A tryptophan in the last strand of a secreted protein from Streptosporangiales lay near one end of the site for an 80-residue minibinder. The binder's first strand ran alongside that target strand, while its first and fifth helices met a target helix and nearby loops.

Target sequence: MTRSLAGMLLAATVATGVLVGTPTAASASEASTTSRPHLLDYKIYFGKCEDTCRIKVRIKNVSRKRLYDVSLNARLWVNGKKVGACYDYVGSIRPKGVRWAGCTVRSAKLAQLWTRYLDGEIDFNTRTKTNVHYEWYS

Starting binder sequence: VKRKSVSQEFSSESVVEDTIISKLSDLPDNDFEILLEYFDEDNAEIIRKARKSGNKSLLKKLSKDTKKRILKVIRMLEEQ

Predicted starting complex, target first:
Amino acid sequence: MTRSLAGMLLAATVATGVLVGTPTAASASEASTTSRPHLLDYKIYFGKCEDTCRIKVRIKNVSRKRLYDVSLNARLWVNGKKVGACYDYVGSIRPKGVRWAGCTVRSAKLAQLWTRYLDGEIDFNTRTKTNVHYEWYS
Amino acid sequence: VKRKSVSQEFSSESVVEDTIISKLSDLPDNDFEILLEYFDEDNAEIIRKARKSGNKSLLKKLSKDTKKRILKVIRMLEEQ
Repeated sequence: MTRSLAGMLLAATVATGVLVGTPTAASASEASTTSRPHLLDYKIYFGKCEDTCRIKVRIKNVSRKRLYDVSLNARLWVNGKKVGACYDYVGSIRPKGVRWAGCTVRSAKLAQLWTRYLDGEIDFNTRTKTNVHYEWYS
Repeated sequence: VKRKSVSQEFSSESVVEDTIISKLSDLPDNDFEILLEYFDEDNAEIIRKARKSGNKSLLKKLSKDTKKRILKVIRMLEEQ
């Protein structure tokens, strides 16, 4: 069973759950992807990934420019099926600065899959895809 | 002055061994010694080494059933 469900509801305060799409949608109207400037380095540090899944990221601004409106949209798949997403607004990062970001995926589907894994019914293979949005003045 | 924007995507995988290492590290020592009582000597030694070192690769020596048992015992201990 599912004591993690209760915790999940609290995380749903998440309303914040904010998903995802909002900041990304705004950025989608600006087509600058073909040159792929390299102003950020990042590394993912997973925490516990079970009936909820914590995604942590260290973001380094490797440029001489201040970065604005930095945000993180993380999506989670278990066994190839999307089980949820989470969002974190980071803000600005000074030149050469480092910021930590992270968010927790909470969903009934994720919790159900974890229970089935512990009961021996399925495997539990997770993958994340994380979009990091940022802006600067040139 | 023109404002530029970009979105970059990266992906990563999380494996059960990462979760096991994190949870073993969080266990108080007394609870950890109780956990070891649920495993035979060979598996208990692997679990102890993995916790001490933080090396999830050692957990690959354990069967899937043993890894699930670790997680179930931890859940039991956390619920007490």

Every structure here was computed rather than measured, as was every gain, loss or lack of change. Each variant was made from the best design so far, called the baseline, and all mutations were in the binder.

## Variant 1: R3L and V6W

R3 formed salt bridges with target D69 and E135, and V6 rested against target Y134 and W136. The R3L/V6W variant was predicted to bind about as well as the baseline. L3 gave up the salt bridges and W6 reached target R36 and P37, with no net benefit.

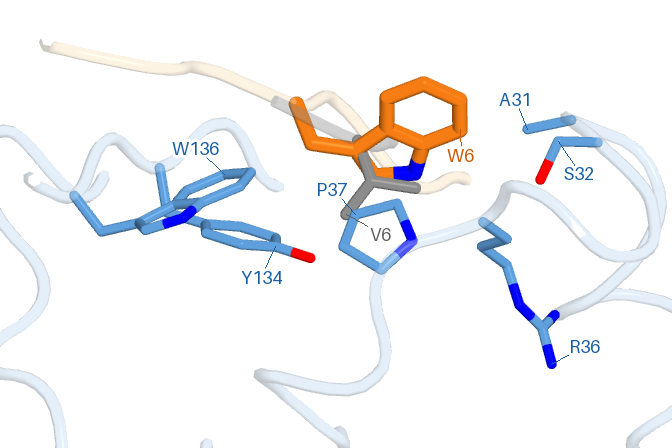
V6W near target R36, P37, Y134 and W136, with the old side chain gray, the new one orange and target residues blue. Throughout, dashed lines are the polar contacts of just the one model drawn; the description keeps to bonds found in a majority of the models.

## Variant 2: R3L

R3, which also hydrogen-bonded to target Y137, was next mutated alone. R3L left predicted binding essentially as it was. Leucine lay against target W136 and Y137, so either the salt bridges contributed little or nonpolar contact made up for them.

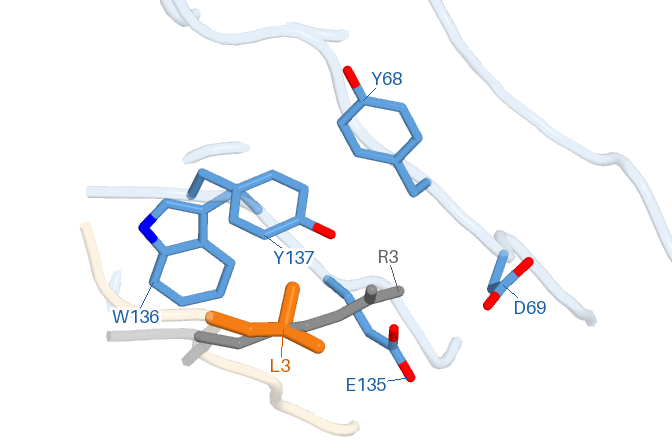
R3L near target D69, E135, W136 and Y137.

## Variant 3: E79L

E79, in the fifth helix, had no persistent contact with the target. The E79L binder was a comparable hit to the baseline in the predictions. Leucine found no steady partner either, which probably explained the result.

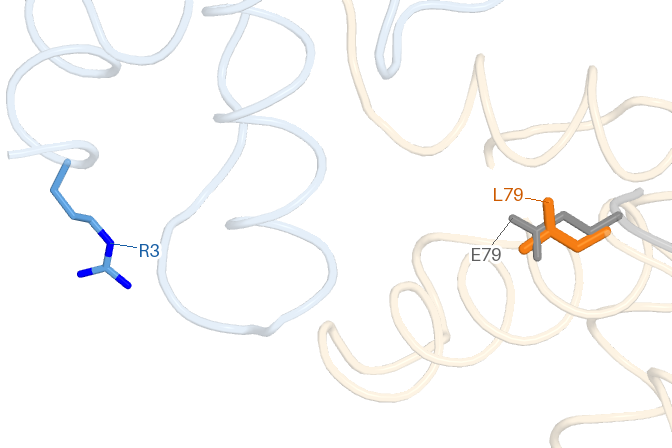
E79L with target R3.

## Variant 4: K68N

K68, also in the fifth helix, leaned on target Y117. When K68N was assessed, its predicted binding was weaker than the baseline's. It could not be placed reliably on the target, but short, polar asparagine plausibly lacked the hydrocarbon surface that lysine offered the ring.

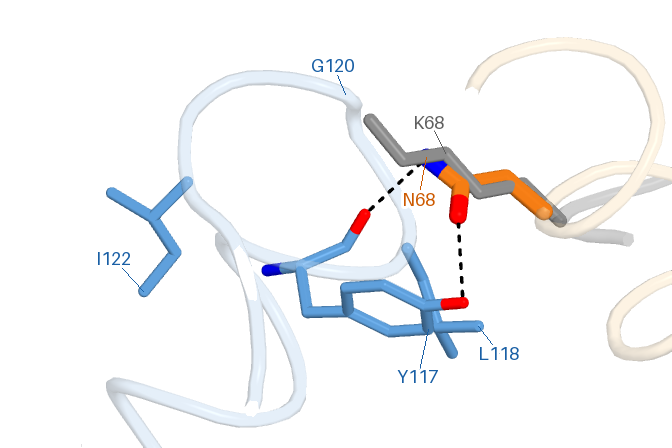
K68N near target Y117, L118, G120 and I122.

## Variant 5: K72E

K72 lay against target L118 and hydrogen-bonded to its backbone. The K72E variant was a worse predicted binder than the baseline. Its placement was uncertain, though glutamate cannot donate a hydrogen bond to a backbone carbonyl as lysine can.

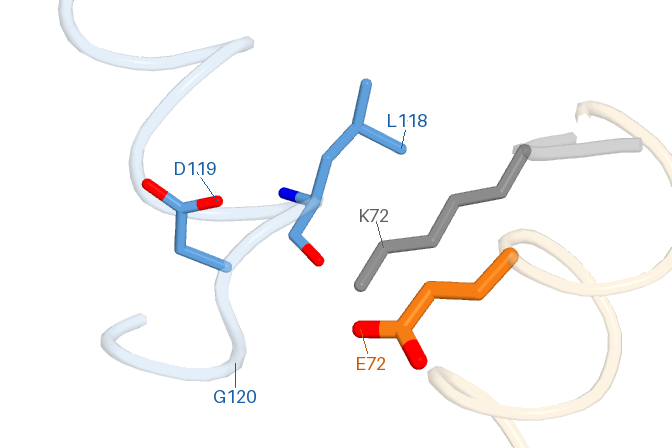
K72E near target L118, D119 and G120.

## Variant 6: K4L and K72W

K4, in the strand, touched target W136 and S138, while K72 met target L118. Together, K4L and K72W weakened predicted binding. No dependable binding arrangement emerged. Losing K72 again was a plausible cause, but the two effects could not be separated.

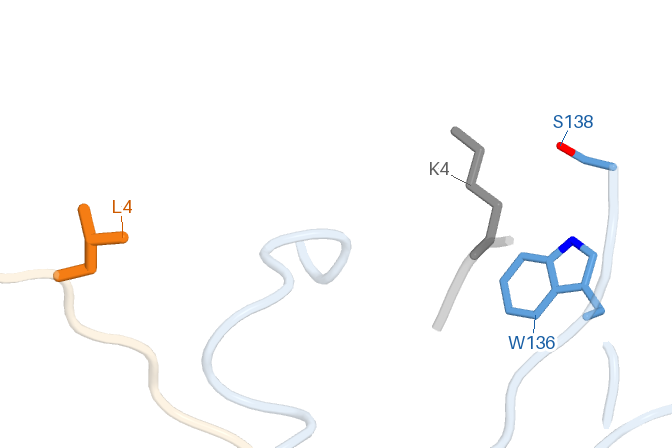
K4L near target W136 and S138, with the variant laid onto the earlier design's pose.

## Variant 7: K23H

K23, in the first helix, formed a salt bridge with target E50 but sat close to the like charge of target K48. The K23H binder was a stronger predicted hit and became the baseline. Histidine still touched K48 and hydrogen-bonded to E50. Being mostly uncharged, it probably relieved repulsion while keeping a polar contact.

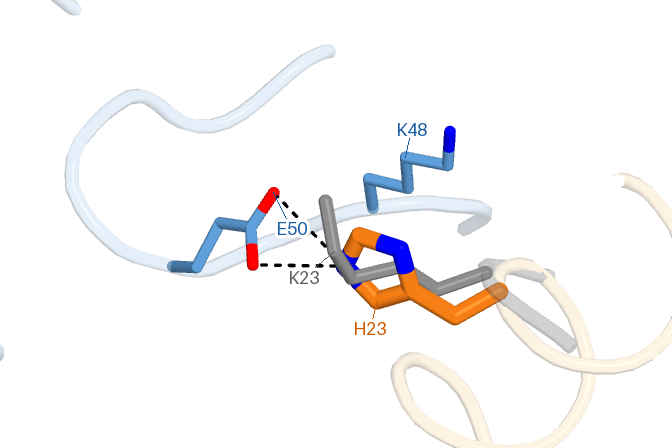
K23H beside target K48 and E50.

## Variant 8: S12N and E13K

S12 paired its backbone with target T128, and E13, in the following loop, touched target R127. With S12N and E13K, predicted binding was on par with the baseline. N12 kept the pairing and K13 only grazed the target, so the acid at position 13 seemed dispensable.

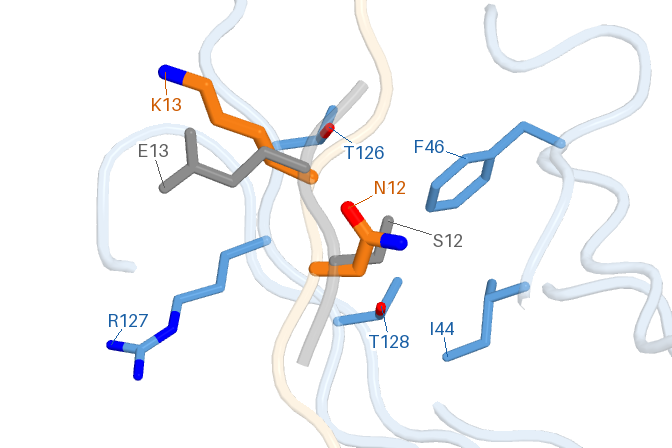
S12N and E13K near target I44, F46, R127 and T128.

## Variant 9: R75K

Binder R75, in the fifth helix, only brushed target W114 and L118. The R75K variant was computed to be about as good a binder as the baseline. Lysine kept the charge and made no lasting contact, consistent with a peripheral position.

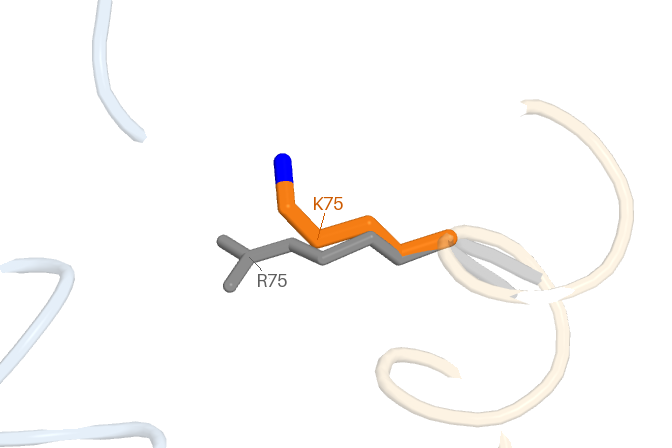
R75K, with the old binder laid onto the new pose and no target residue close enough to draw.

## Variant 10: S14N

S14, in the loop after the strand, touched target F46 and paired with the backbone of target T126. S14N had little effect on modelled binding. Asparagine kept these contacts, presumably because the hydrogen bonds depended on the main chain.

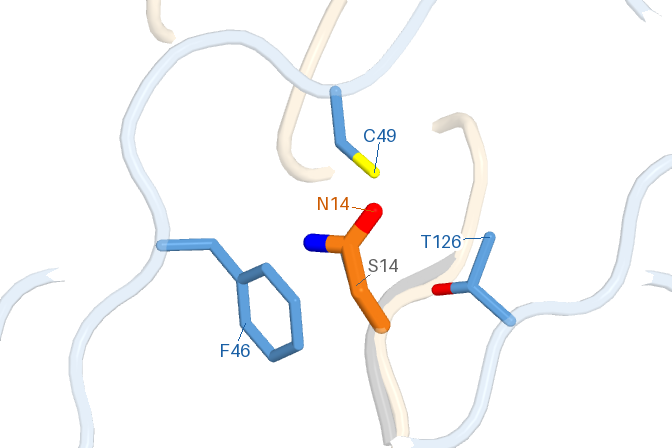
S14N near target F46, C49 and T126.

## Variant 11: V1E

V1, at the binder's tip, rested on target Y137. The V1E binder was predicted to be a hit much like the baseline. Glutamate only skimmed target Y137 and S138, suggesting that the valine contact mattered little.

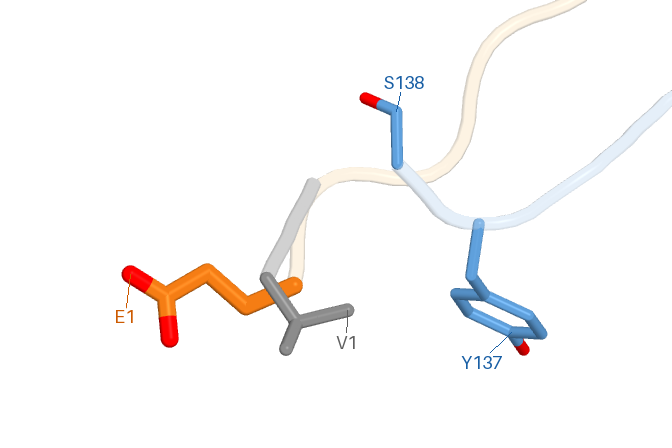
V1E near target Y137 and S138.

## Variant 12: F10K

F10, in the strand, lay against target Y42 and paired with target T130. For F10K, predicted binding was stronger than the baseline's, and the mutation was carried forward. Lysine kept both contacts, added a salt bridge with target D41 and hydrogen-bonded to the Y42 backbone. Its hydrocarbon stem and charged tip apparently suited this mixed surface better than a ring.

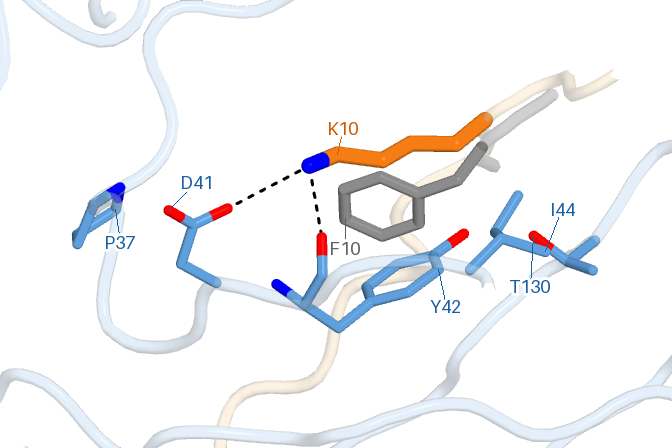
F10K near target D41, Y42, I44 and T130.

## Variant 13: S7P and S12D

S7 hydrogen-bonded to target H133, and S12 touched target I44. The S7P/S12D variant was expected to bind about as well as the baseline. Proline lost that hydrogen bond, aspartate kept serine's contacts, and the binder's tip rearranged. Opposing effects could have cancelled.

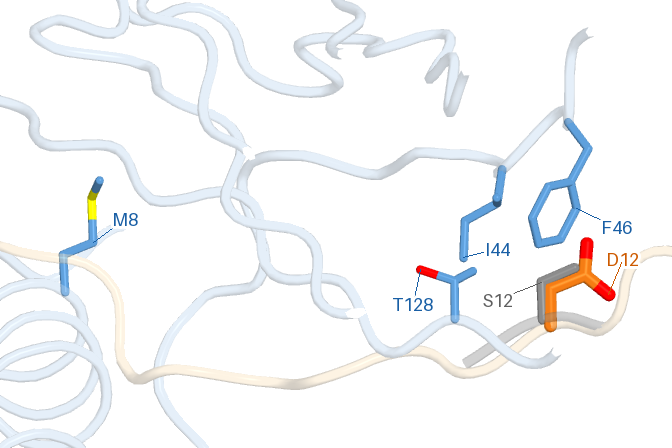
S12D near target I44, F46 and T128.

## Variant 14: K2H and K68I

K2 paired with the backbone of target S138, while K68 touched target Y117 and G120. K2H and K68I together greatly strengthened predicted binding, and both entered the baseline. H2 kept the pairing, I68 lay against target Y117 and L118, and binder K64 gained contacts with target Y117, G120 and I122. A nonpolar patch that favored isoleucine would also explain the K68N result, although neither new mutation was tested alone.

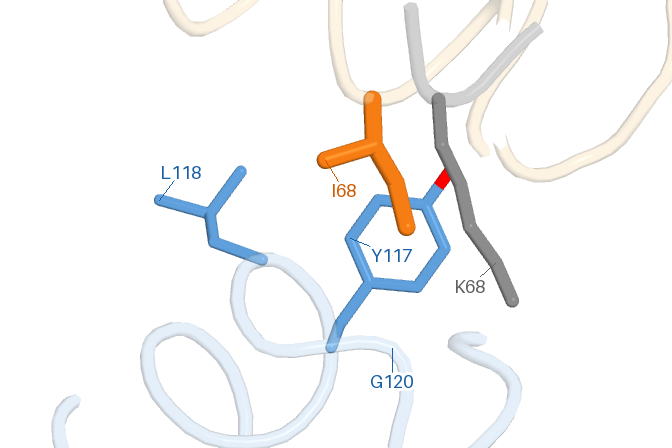
K68I near target Y117, L118 and G120.

## Variant 15: S7T

S7 now made only glancing contact with target N131, V132 and H133. The S7T binder was a comparable predicted hit to the baseline. Threonine touched N131 and hydrogen-bonded to H133, but these additions seemed to count for little.

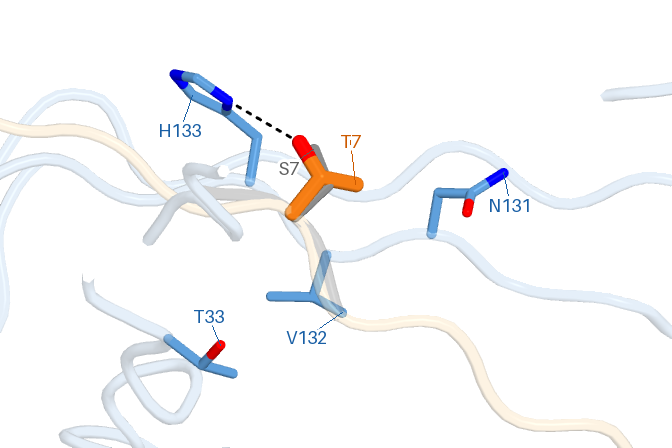
S7T near target N131, V132 and H133.

## Variant 16: K10I

K10 held its salt bridge with target D41 and its contacts with target Y42. With K10I, computed binding was weaker than the baseline's. Isoleucine touched target Y42 and I44 but lost the salt bridge. Lysine had now outperformed both phenylalanine and isoleucine, pointing to the value of its charged tip.

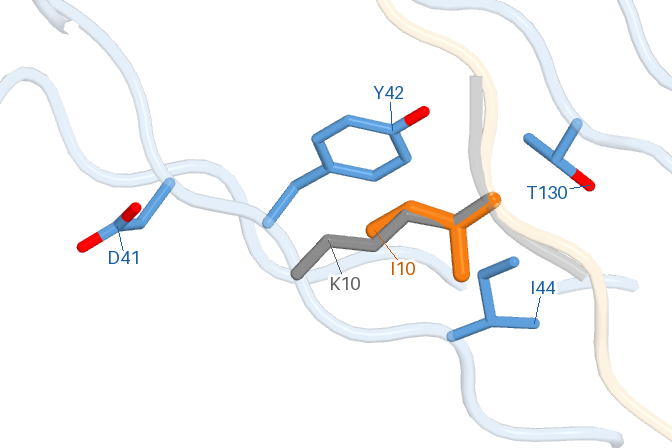
K10I near target D41, Y42, I44 and T130.

## Variant 17: S12D

S12 still touched target I44 and paired with target T128. On its own, S12D gave a worse predicted binder than the baseline. Aspartate kept the pairing and lay against target I44 and F46, nonpolar neighbors that may have made its charge costly. It had been tolerated alongside S7P on an earlier baseline, so any such penalty depended on context.

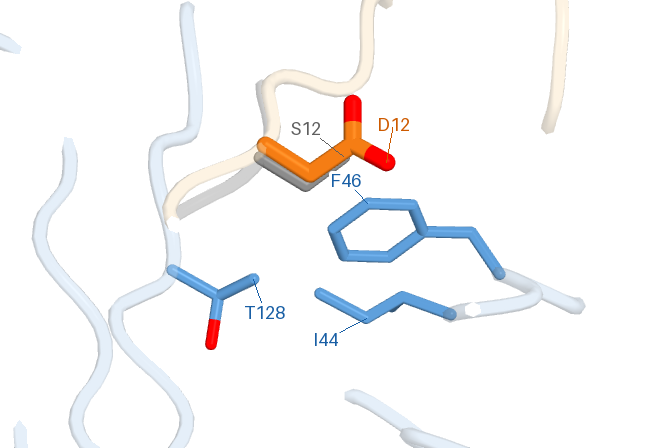
S12D near target I44, F46 and T128.

## Variant 18: K4G and L71Y

K4 paired with target W136, and L71, in the fifth helix, rested on target W114 and L118. K4G and L71Y strengthened predicted binding, and both were kept. Y71 retained leucine's contacts and added hydrogen bonds to target E50 and W114. The strand also slid by two residues, so that G4 paired with target Y134 and H2 with target W136. Tyrosine's hydroxyl, the new alignment or both could have supplied the gain.

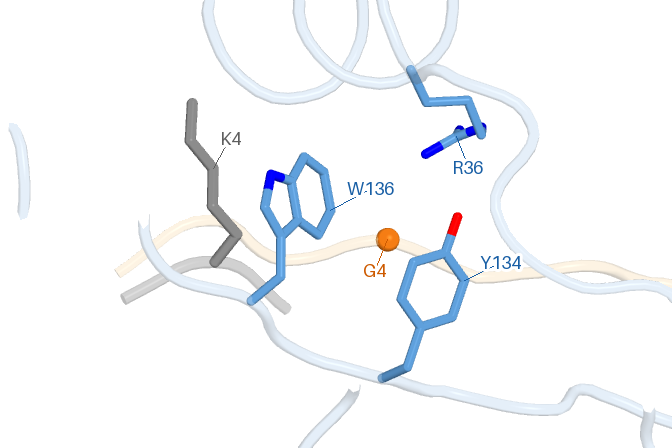
K4G near target R36, Y134 and W136, with the old binder laid onto the new pose.

## Variant 19: V6I

In the shifted strand, V6 touched target L40 and Y42 and paired with target V132. For V6I, predicted binding was on par with the baseline. Isoleucine kept these contacts and reached target Y134, but the extra carbon brought no clear advantage.

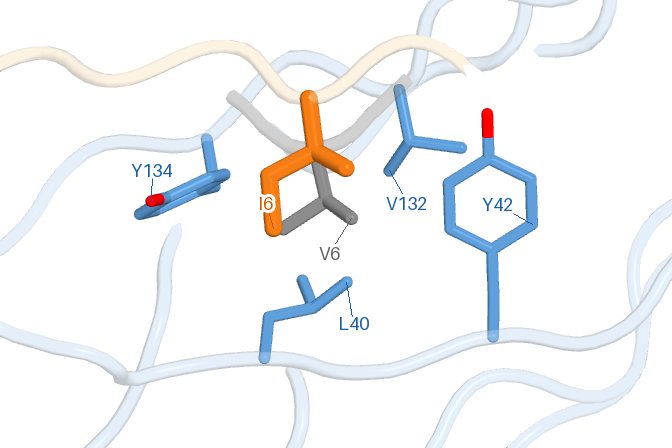
V6I near target L40, Y42, V132 and Y134.

## What the target favored

The best design was variant 18, carrying K2H, K4G, F10K, K23H, K68I and L71Y. It was predicted to bind far better than the starting design, and its interface was modelled with confidence.

Final binder sequence: VHRGSVSQEKSSESVVEDTIISHLSDLPDNDFEILLEYFDEDNAEIIRKARKSGNKSLLKKLSKDTKIRIYKVIRMLEEQ

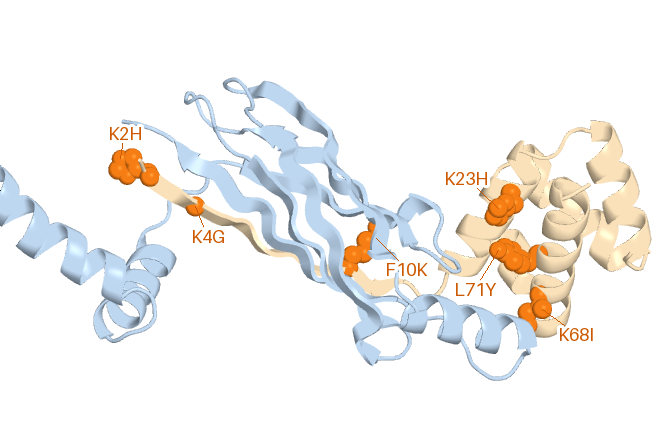
The final complex, with the target pale blue, the binder pale orange and side chains that differ from the start as orange spheres.

The predictions favored a binder strand whose even positions, from 2 to 12, paired with the target backbone from W136 to T126, with a branched nonpolar residue at position 6. Lysine was preferred at position 10. Its salt bridge with target D41 belonged to the earlier alignment, however, and in the final model it lay against target I44 and F46 and hydrogen-bonded to the I44 backbone.

Around target W114, Y117 and L118, the favored design offered nonpolar surface from V16, I68 and Y71, with the tyrosine also reaching target E50. Binder K64 and K72 donated hydrogen bonds to the target backbone. Beside target K48 and E50, the predictions preferred histidine to lysine at position 23, while binder D26 supplied a salt bridge to K48.

The predictions argued against asparagine at binder position 68, glutamate at 72, purely nonpolar residues at 10 in the earlier alignment and, depending on context, aspartate at 12. The mutations tried at positions 1, 3, 7, 14, 75 and 79 made little predicted difference.